Biochemist: A tryptophan on a loop marks this site on our target, a CesT family type III secretion system chaperone from Noviherbaspirillum.

The target sequence is: MSRQFKQLIEDFCRLVNMHDAQHLIHSGPFAVDGVVFTITRDWLASPETLLLQGDCGLPQQDPAAVYAALLQRNYTGFQHDGPQFGVSPATGGIVYMERMKVAGASAASLAGTLAFVAEHARHWRCALPMPPRPLPRMEMCCLQIA

The starting minibinder, 79 residues long, is: NRRLKVELPPPSKKEKKIFKKLKKLFKKAEDLQEEGDPDNLDEYRELQAEMQRLQDLLKRIYRRDRERDRRRRRRRRRR

Folding the sequences together gives this model.
């Protein structure tokens, strides 16, 4: 029933040397490079699907411009079944949301997506039409998490 | 990907209580799925909404704890 989802999470935990698969299986939060994630089974979806949610944090500046840019990304991404951005009614944070079929996912692909989201979360909080070249200094909330 | 570092929140009584509720809801959803009754759609929606609410609460707690720890580290470095 949930065997494939549980196996995927267990495989991911082995890949990244994470000790508590039960925490993730039951939608416990975890952080990668300062971005807080949950992975949830979508019980309404068929075939078996998970929802990956990454909380990027509050808009860094000019919320209206940040929201407009994210809505444009949603528009483009929808055409390719891409991930979607939302605003959490509970926190106000920008949330990256992606559904994945469990059968098509692997520990490696899940890790790759988490790394991608963590790398780009700061840029999504900023109202930049195209991200500039990364500066050597980063915002403290986006600085190195080793 | 082997360099991906995953951080978990430290244990707390409040988070443990919320996590127990999430485990119960997960079990309920599995039981409903095993029953296979297509008329249970509203019950799935209610379970999934409550699970999302509890997840949001856990994320909020974890974000506040991380911000608190960062502020303490900054004060120590200034000394």
């Amino acid at each position: 029933m949930s065997r494939q989802f549980k196996q995927l999470i267990e495989d991911f935990c082995r890949l990244v040397n994470m000790h508590d698969a039960q925490h993730l299986i039951h939608s416990g939060p975890f952080a990668v490079d300062g971005v807080v994630f949950t992975i949830t089974r979508d019980w309404l979806a068929s075939p078996e699907t998970l929802l990956l949610q990454g909380d990027c944090g509050l808009p860094q500046q000019d919320p209206a411009a940040v929201y407009a840019a994210l809505l444009q990304r949603n528009y483009t991404g929808f055409q390719h079944d891409g991930p979607q951005f939302g605003v959490s009614p509970a926190t106000g944070g920008i949330v990256y949301m992606e559904r994945m079929k469990v059968a098509g996912a692997s520990a490696a692909s899940l890790a790759g997506t988490l790394a991608f989201v963590a790398e780009h979360a700061r840029h999504w909080r900023c109202a930049l039409p195209m991200p500039p070249r990364p500066l050597p200094r980063m915002e403290m909330c986006c600085l190195q998490i080793a | 990907n082997r360099r991906l570092k995953v951080e978990l929140p430290p244990p707390s009584k409040k988070e443990k209580k919320i996590f127990k509720k999430l485990k119960k809801l997960f079990k309920k959803a599995e039981d409903l799925q095993e029953e296979g009754d297509p008329d249970n759609l509203d019950e799935y929606r209610e379970l999934q909404a409550e699970m999302q609410r509890l997840q949001d609460l856990l994320k909020r707690i974890y974000r506040r704890d991380r911000e608190r720890d960062r502020r303490r580290r900054r004060r120590r470095r200034r000394r």

How do they meet?

Structural biologist: Every structure and binding outcome here is computed rather than measured. The binder's two helices flank that tryptophan, target Trp43, and the second also crosses the target's strands. The binder's opening loop lies over a hydrophobic patch around target Phe12.

Biochemist: The first round changes leucine 57 to isoleucine and arginine 70 to aspartate, both in the binder's second helix and without steady target contacts. Does that weaken or strengthen the grip?

Structural biologist: It strengthens the predicted grip, so this becomes the parent, the design that further replacements build on. Neither new residue makes a lasting contact, leaving the gain unexplained.

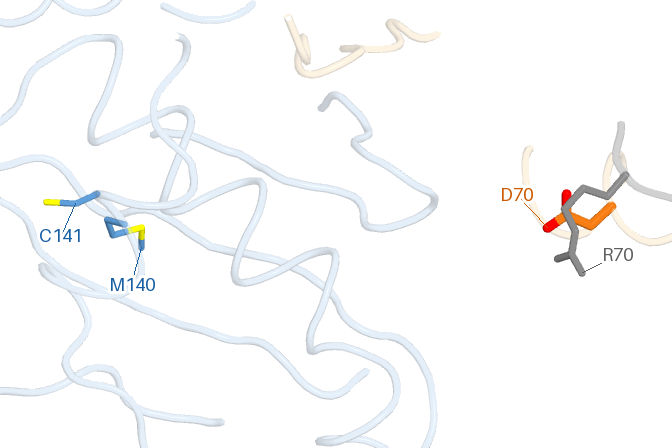
Arginine 70 to aspartate, with the old side chain gray, the new one orange and target Met140 and Cys141 blue. These views use one predicted model apiece and draw its polar contacts as dashes; the discussion ignores those that don't recur across predictions.

Biochemist: Next come lysine 27 to aspartate and alanine 29 to glycine in the first helix, and lysine 59 to arginine in the second. Lys27 has no steady partner, Ala29 rests on target Trp43, and Lys59 hydrogen-bonds to target Thr38 and Gln53. Does this help or hurt?

Structural biologist: It helps predicted binding, and all three enter the parent. Asp27 stays free and Gly29 only grazes Trp43. Arg59 keeps the Thr38 bond and spreads across target Val36, Phe37, Gln53 and Asp55. Its broad, positive end plausibly suits these partly acidic strands, though its contribution isn't isolated.

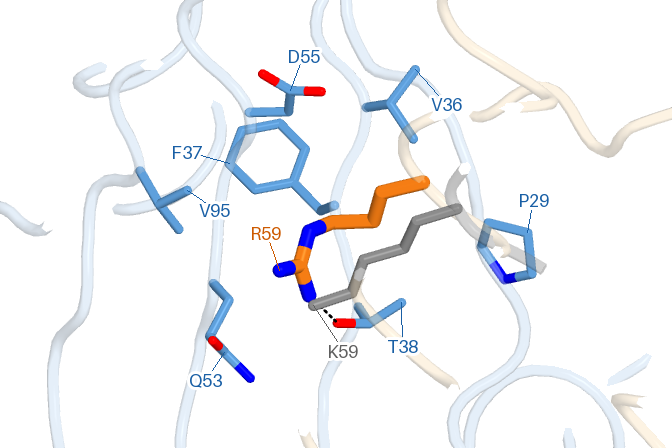
Lysine 59 to arginine, with target Val36, Phe37, Thr38, Gln53 and Asp55.

Biochemist: Would you expect aspartate 37 to valine, between the helices, and tyrosine 44 to isoleucine to loosen the hold? Asp37 lacks stable contacts, while Tyr44 leans on target Trp43 and Leu44.

Structural biologist: No, the modelled hold is about the same, and the parent stays. Ile44 keeps both partners, which Val37 merely brushes. Another hydrophobic side chain apparently serves at 44.

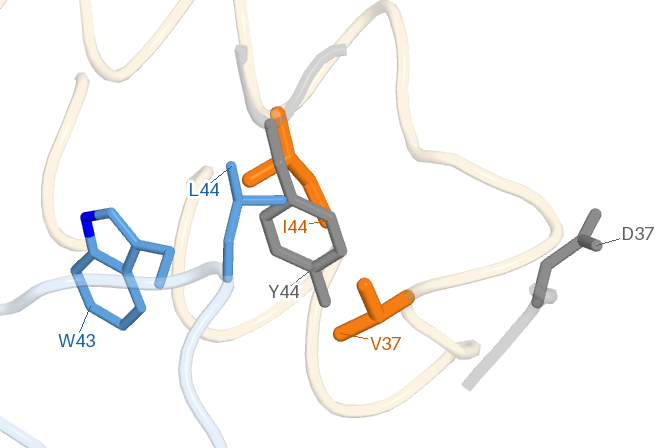
Tyrosine 44 to isoleucine and aspartate 37 to valine, with target Trp43 and Leu44.

Biochemist: In the opening loop, take leucine 4 to lysine, lysine 5 to valine and leucine 8 to isoleucine. Leu4 nestles among target Phe12, Val16, Val32, Ala111 and Ala115, Lys5 skims the target, and Leu8 meets target Met18, His23 and Phe30. Is the hold reduced?

Structural biologist: Yes, the predicted hold is reduced. Lys4 forms salt bridges with target Asp33 and Glu119, Val5 bonds to Asp33 through its backbone, and Ile8 loses Phe30. The polar links probably don't repay the lost hydrophobic packing.

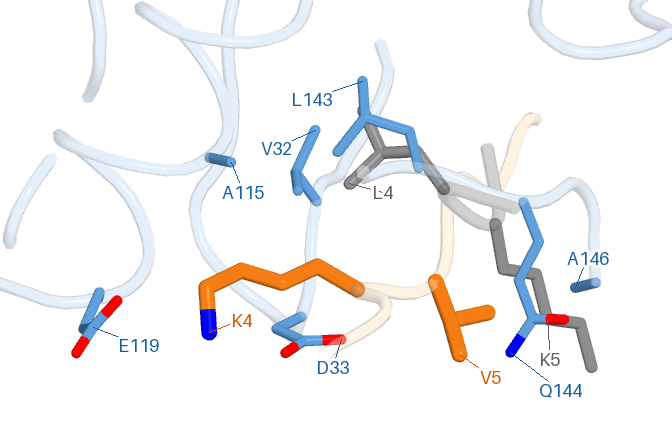
Leucine 4 to lysine and lysine 5 to valine, old binder overlaid on the new pose, with target Val32, Asp33 and Glu119.

Biochemist: With the same leucine contacts at stake, do just leucine 4 to lysine and leucine 8 to isoleucine weaken or strengthen the parent's grip?

Structural biologist: They weaken it in the model, so the loss doesn't require Val5. Ile8 keeps all three partners, while Lys4 again leaves target Phe12 and Val16, making lysine the likelier cause.

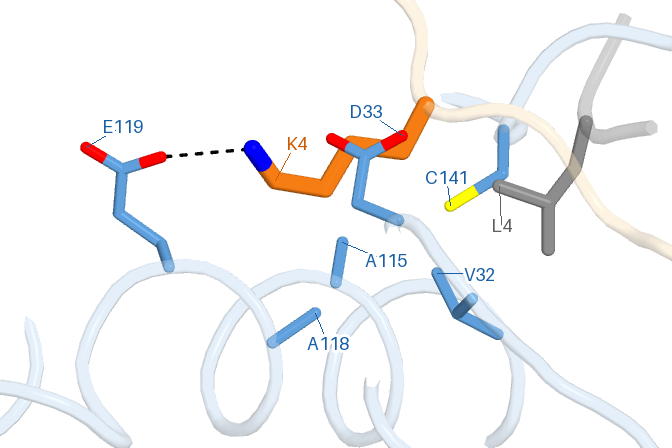
Leucine 4 to lysine, old binder overlaid on the new pose, with target Asp33, Ala115 and Glu119.

Biochemist: Do phenylalanine 19 to tyrosine and glutamine 55 to methionine help or hurt? Phe19 touches target His23, His26 and Gly28, and Gln55 hydrogen-bonds to target Thr38 and Gln53.

Structural biologist: Neither, by prediction. Tyr19 meets target His23 and Pro29. Met55 gives up the bonds but still lies against target Ser27, Thr38 and Thr40, which may suffice.

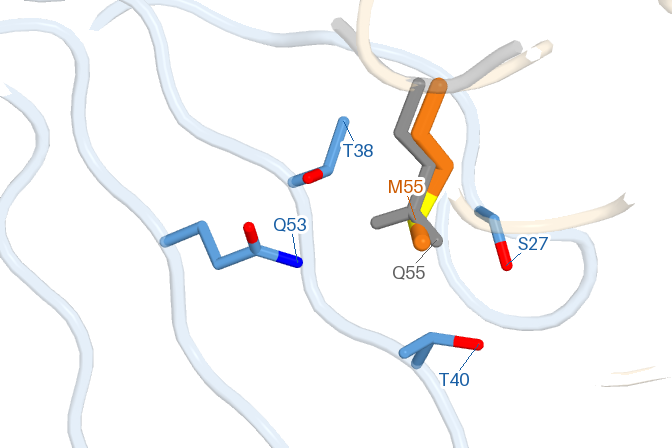
Glutamine 55 to methionine, with target Ser27, Thr38, Thr40 and Gln53.

Biochemist: Would valine 6 to phenylalanine, glutamine 33 to histidine and glutamine 48 to methionine loosen the hold? Val6 covers target Phe12, Val16, Met18 and Phe30. Gln33 hydrogen-bonds to target Arg41, and Gln48 to target Asp42 and the Trp43 backbone.

Structural biologist: Yes, the predicted hold loosens greatly. His33 keeps the Arg41 bond, Met48 loses both of its bonds, and Phe6 reaches target Val32 and Leu114 as binder Leu4 loses target Phe12. Crowding may contribute, but the three effects can't be separated.

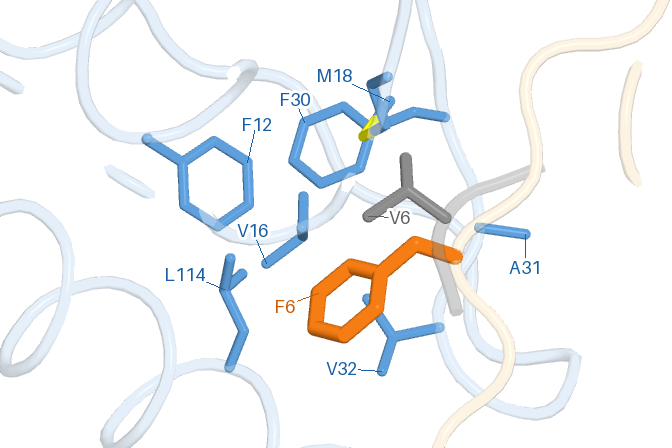
Valine 6 to phenylalanine, with target Phe12, Val16, Met18, Val32 and Leu114.

Biochemist: Do glutamate 7 to phenylalanine, proline 9 to isoleucine and glutamine 33 to tryptophan reduce the hold? Glu7 pairs backbones with target Ala31, Pro9 touches target His23 and Pro29, and Gln33 engages target Arg41 and Trp43.

Structural biologist: Yes, the computed hold falls sharply. Phe7 preserves the pairing and Ile9 adds a backbone bond to Pro29, while Trp33 touches Arg41 without hydrogen bonding. That lost bond, or losing proline's rigidity, could be costly.

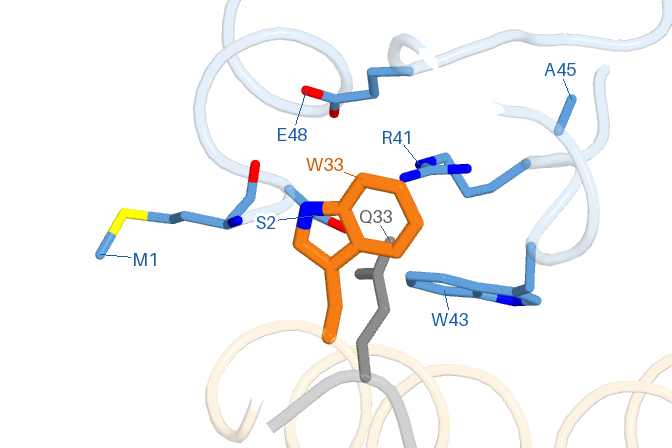
Glutamine 33 to tryptophan, with target Met1, Arg41 and Trp43.

Biochemist: Consider glutamate 30 to leucine, leucine 58 to threonine and arginine 63 to threonine. Glu30 bonds to target Ser2 and Lys6, Leu58 touches target Pro29, and Arg63 sits near the like-charged target Arg125. Is the grip weaker or stronger?

Structural biologist: Neither, the predicted grip is essentially unchanged. Leu30 loses those polar links, Thr58 retains Pro29, and Thr63 hydrogen-bonds to target Asp55. Relieved repulsion may offset the losses.

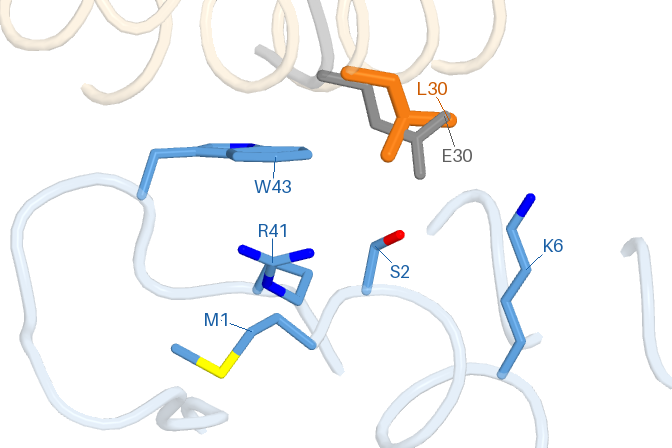
Glutamate 30 to leucine, with target Ser2, Lys6 and Trp43.

Biochemist: Do arginine 3 to serine, glutamine 33 to tyrosine and glutamine 55 to histidine help or hurt? Arg3 has no steady partner, Gln33 bonds to target Arg41, and Gln55 to target Thr38 and Gln53.

Structural biologist: They hurt predicted binding badly. Ser3 stays free, and both rings touch the target without those hydrogen bonds. Three rounds with a ring at 33 have now fared very poorly, suggesting slender glutamine fits better beside target Trp43, although none tests it alone.

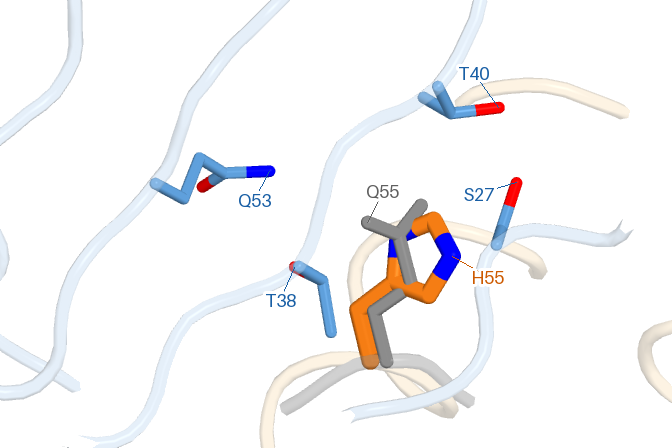
Glutamine 55 to histidine, with target Ser27, Thr38, Thr40 and Gln53.

Biochemist: Would leucine 4 to phenylalanine, glutamate 7 to alanine and tyrosine 44 to phenylalanine loosen the hold? The originals meet the target's hydrophobic patch, its Ala31 backbone, and its Trp43 and Leu44, respectively.

Structural biologist: Yes, it loosens in the model. Phe4 stays on the patch and Ala7 keeps the backbone bond, but Phe44 loses Leu44. Binder Val6 and Leu8 also shed contacts, so a ring at 4 may displace its neighbours.

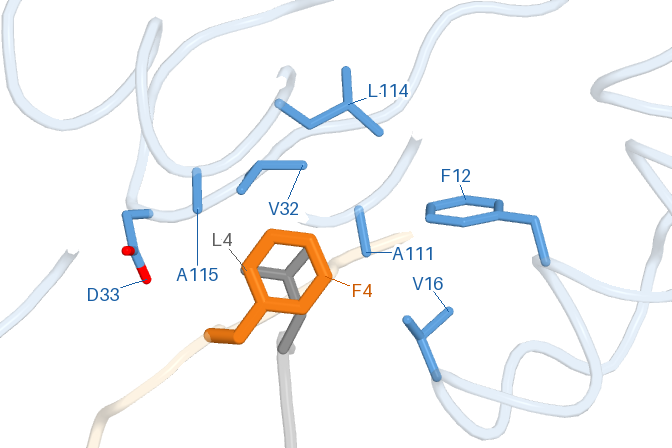
Leucine 4 to phenylalanine, with target Phe12, Val16, Val32 and Leu114.

Biochemist: Along the second helix, do tyrosine 44 to threonine, aspartate 56 to serine and leucine 58 to phenylalanine reduce the hold? Tyr44 contacts target Trp43 and Leu44, Asp56 hydrogen-bonds to target Ser88, and Leu58 meets target Pro29.

Structural biologist: Yes, the predicted hold drops. Thr44 keeps its partners and Phe58 adds target Gly28, but Ser56 scarcely reaches Ser88. The missing bond is one possible cause.

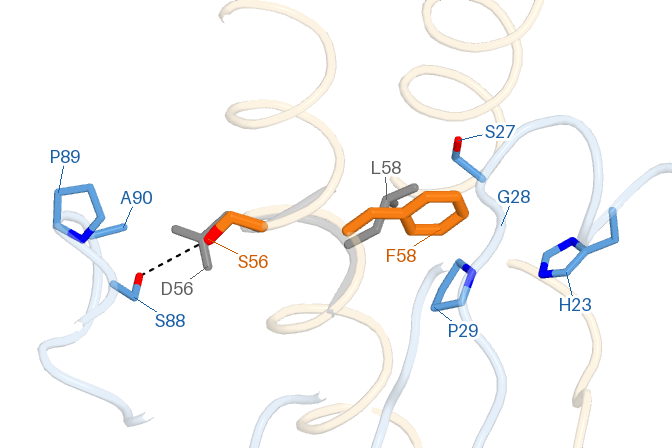
Leucine 58 to phenylalanine and aspartate 56 to serine, with target Gly28, Pro29 and Ser88.

Biochemist: Do valine 6 to leucine, glutamate 7 to tryptophan and arginine 66 to valine weaken or strengthen the grip? Val6 sits on the hydrophobic patch, and the other two contact target Ala31.

Structural biologist: They weaken the computed grip. All three keep their partners, yet binder Pro9 loses target His23 and Pro29. Extra bulk may shift the loop.

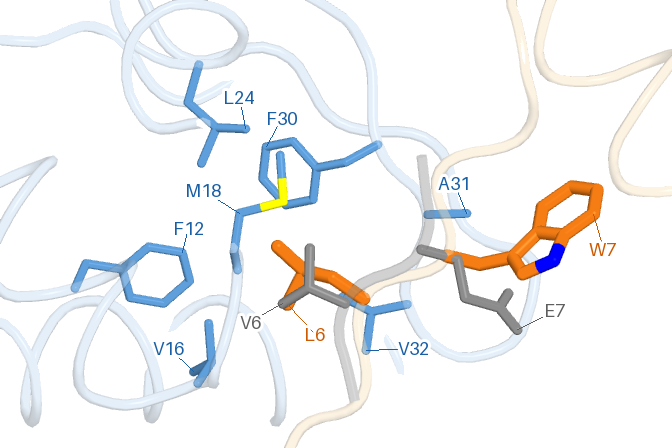
Valine 6 to leucine and glutamate 7 to tryptophan, with target Phe12, Met18, Phe30 and Ala31.

Biochemist: Does leucine 4 to lysine with phenylalanine 26 to valine help or hurt? Leu4 occupies the patch, while Phe26, in the first helix, touches target Phe5, Lys6, Ile25, His26, Arg41 and Trp43.

Structural biologist: It hurts, by prediction. Lys4 again turns to target Asp33, and Val26 retains only target His26. Valine seems too small to span that surface, though the lysine could explain the decline too.

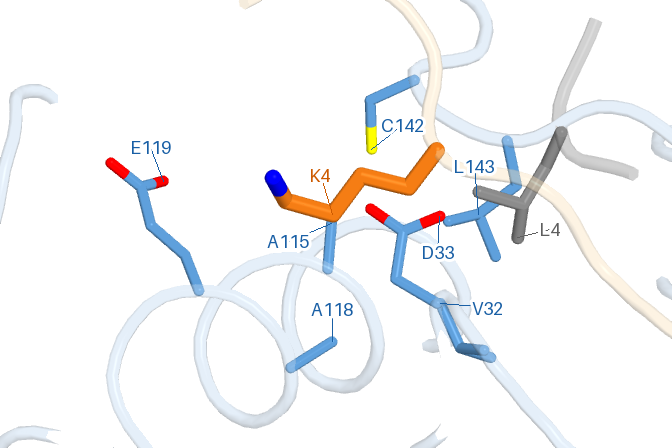
Leucine 4 to lysine, old binder overlaid on the new pose, with target Val32, Asp33 and Cys142.

Biochemist: Would valine 6 to phenylalanine, on the patch, and serine 12 to threonine, a loop position without steady contacts, loosen the hold?

Structural biologist: Yes, the modelled hold loosens. Thr12 remains free, Phe6 trades target Phe30 for Val32, and binder Leu4 loses target Phe12 and Ala111. That again suggests crowding at 6.

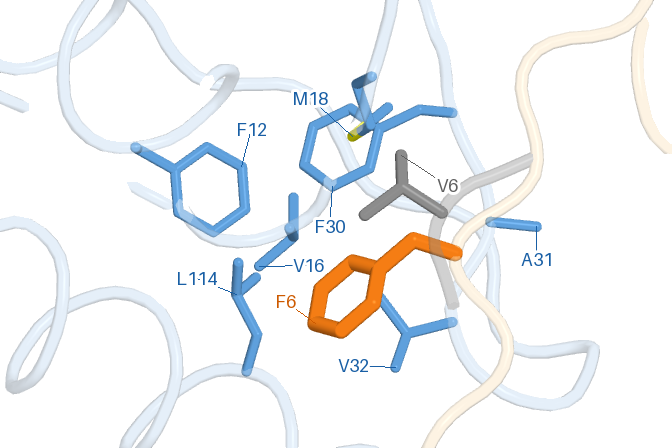
Valine 6 to phenylalanine, with target Phe12, Val16, Phe30 and Val32.

Biochemist: Do phenylalanine 19 to tyrosine and glutamine 48 to methionine reduce the hold? Phe19 lies against target His23, His26 and Gly28, and Gln48 bonds to target Asp42 and Trp43.

Structural biologist: No, the predicted hold is about the same. Tyr19 again meets target His23 and Pro29, while Met48 rests against target Asp42, Trp43 and Leu44. Packing may substitute for hydrogen bonds, so Met48 alone probably doesn't explain round seven's large loss.

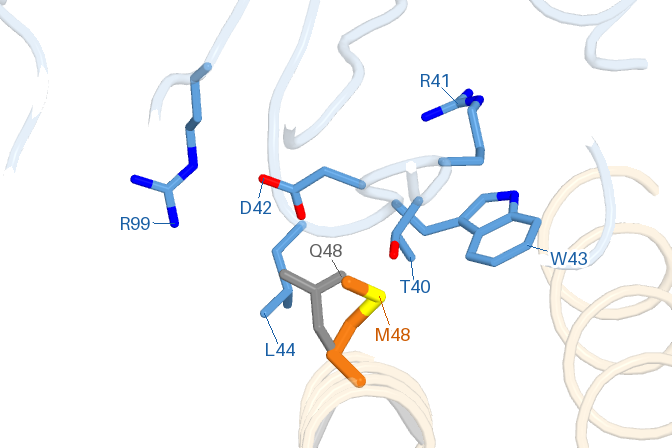
Glutamine 48 to methionine, with target Asp42, Trp43 and Leu44.

Biochemist: Take leucine 4 to glutamate, lysine 5 to leucine and arginine 59 to lysine. Leu4 fills the patch, Lys5 grazes the target, and Arg59 spans its strands. Does the grip weaken or strengthen?

Structural biologist: It weakens greatly in the prediction. Glu4 abandons the patch for target Ala146, Leu5 moves onto it, and binder Val6 loses contacts there. Lys59 keeps only target Thr38. The cost of burying a charge probably rearranges the loop, and reduced strand coverage may add to the loss.

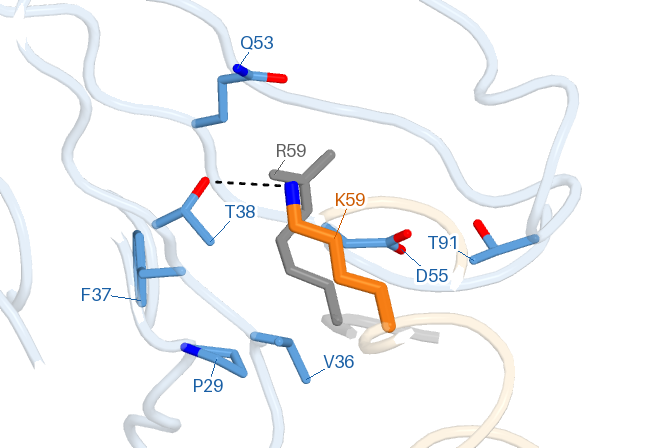
Arginine 59 to lysine, with target Val36, Phe37, Thr38, Gln53 and Asp55.

Biochemist: Do phenylalanine 19 to tyrosine and arginine 66 to leucine help or hurt? Phe19 contacts target His23, His26 and Gly28, and Arg66 touches target Ala31.

Structural biologist: Neither, as modelled. Tyr19 settles against target His23 and Pro29, and Leu66 against target Gly34, apparently an even exchange.

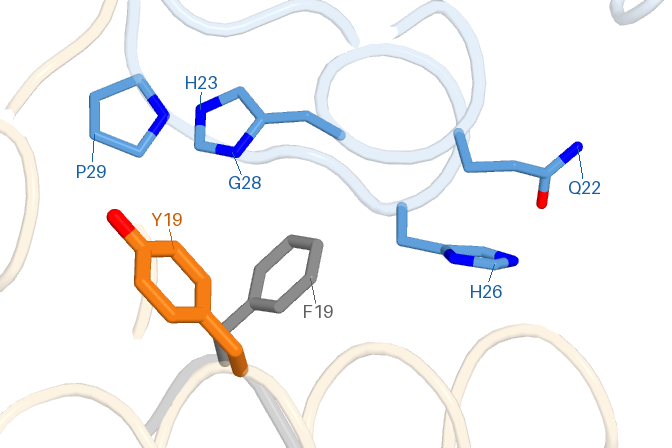
Phenylalanine 19 to tyrosine, with target His23, His26, Gly28 and Pro29.

Biochemist: Which design comes out best overall?

Structural biologist: The parent from round two, with a confidently modelled interface and better predicted binding than the start. It carries leucine 57 to isoleucine, arginine 70 to aspartate, lysine 27 to aspartate, alanine 29 to glycine and lysine 59 to arginine.

Its sequence is: NRRLKVELPPPSKKEKKIFKKLKKLFDKGEDLQEEGDPDNLDEYRELQAEMQRLQDILRRIYRRDRERDDRRRRRRRRR

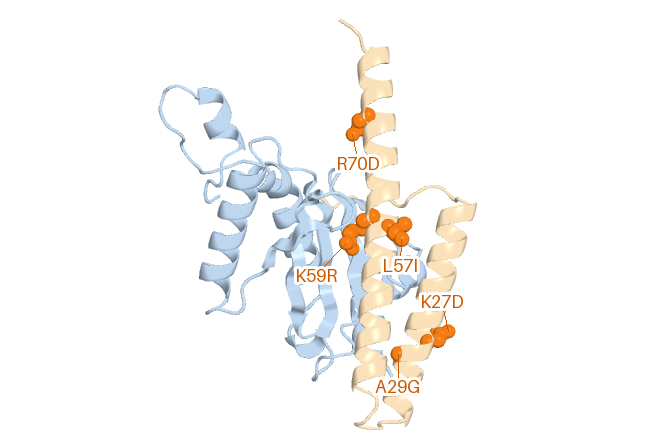
The final complex, target pale blue and binder pale orange, with side chains that differ from the start as orange spheres.

Biochemist: What does this target want from a binder?

Structural biologist: The predictions favor modest aliphatic side chains, Leu4, Val6 and Leu8, on the target's hydrophobic patch, with a backbone bond from position 7 to target Ala31. Around target Trp43, they favor broad, aromatic Phe26 and slender, hydrogen-bonding Gln33. Across the strands they favor the long, positive Arg59. Binder positions 19, 44, 48 and 55 look more tolerant, accepting tyrosine, isoleucine, methionine and methionine, respectively.

Because the replacements come in groups, these preferences are inferences, but the predictions argue against charge or a ring at 4, extra bulk at 6, rings at 33, and shorter side chains at 26 or 59.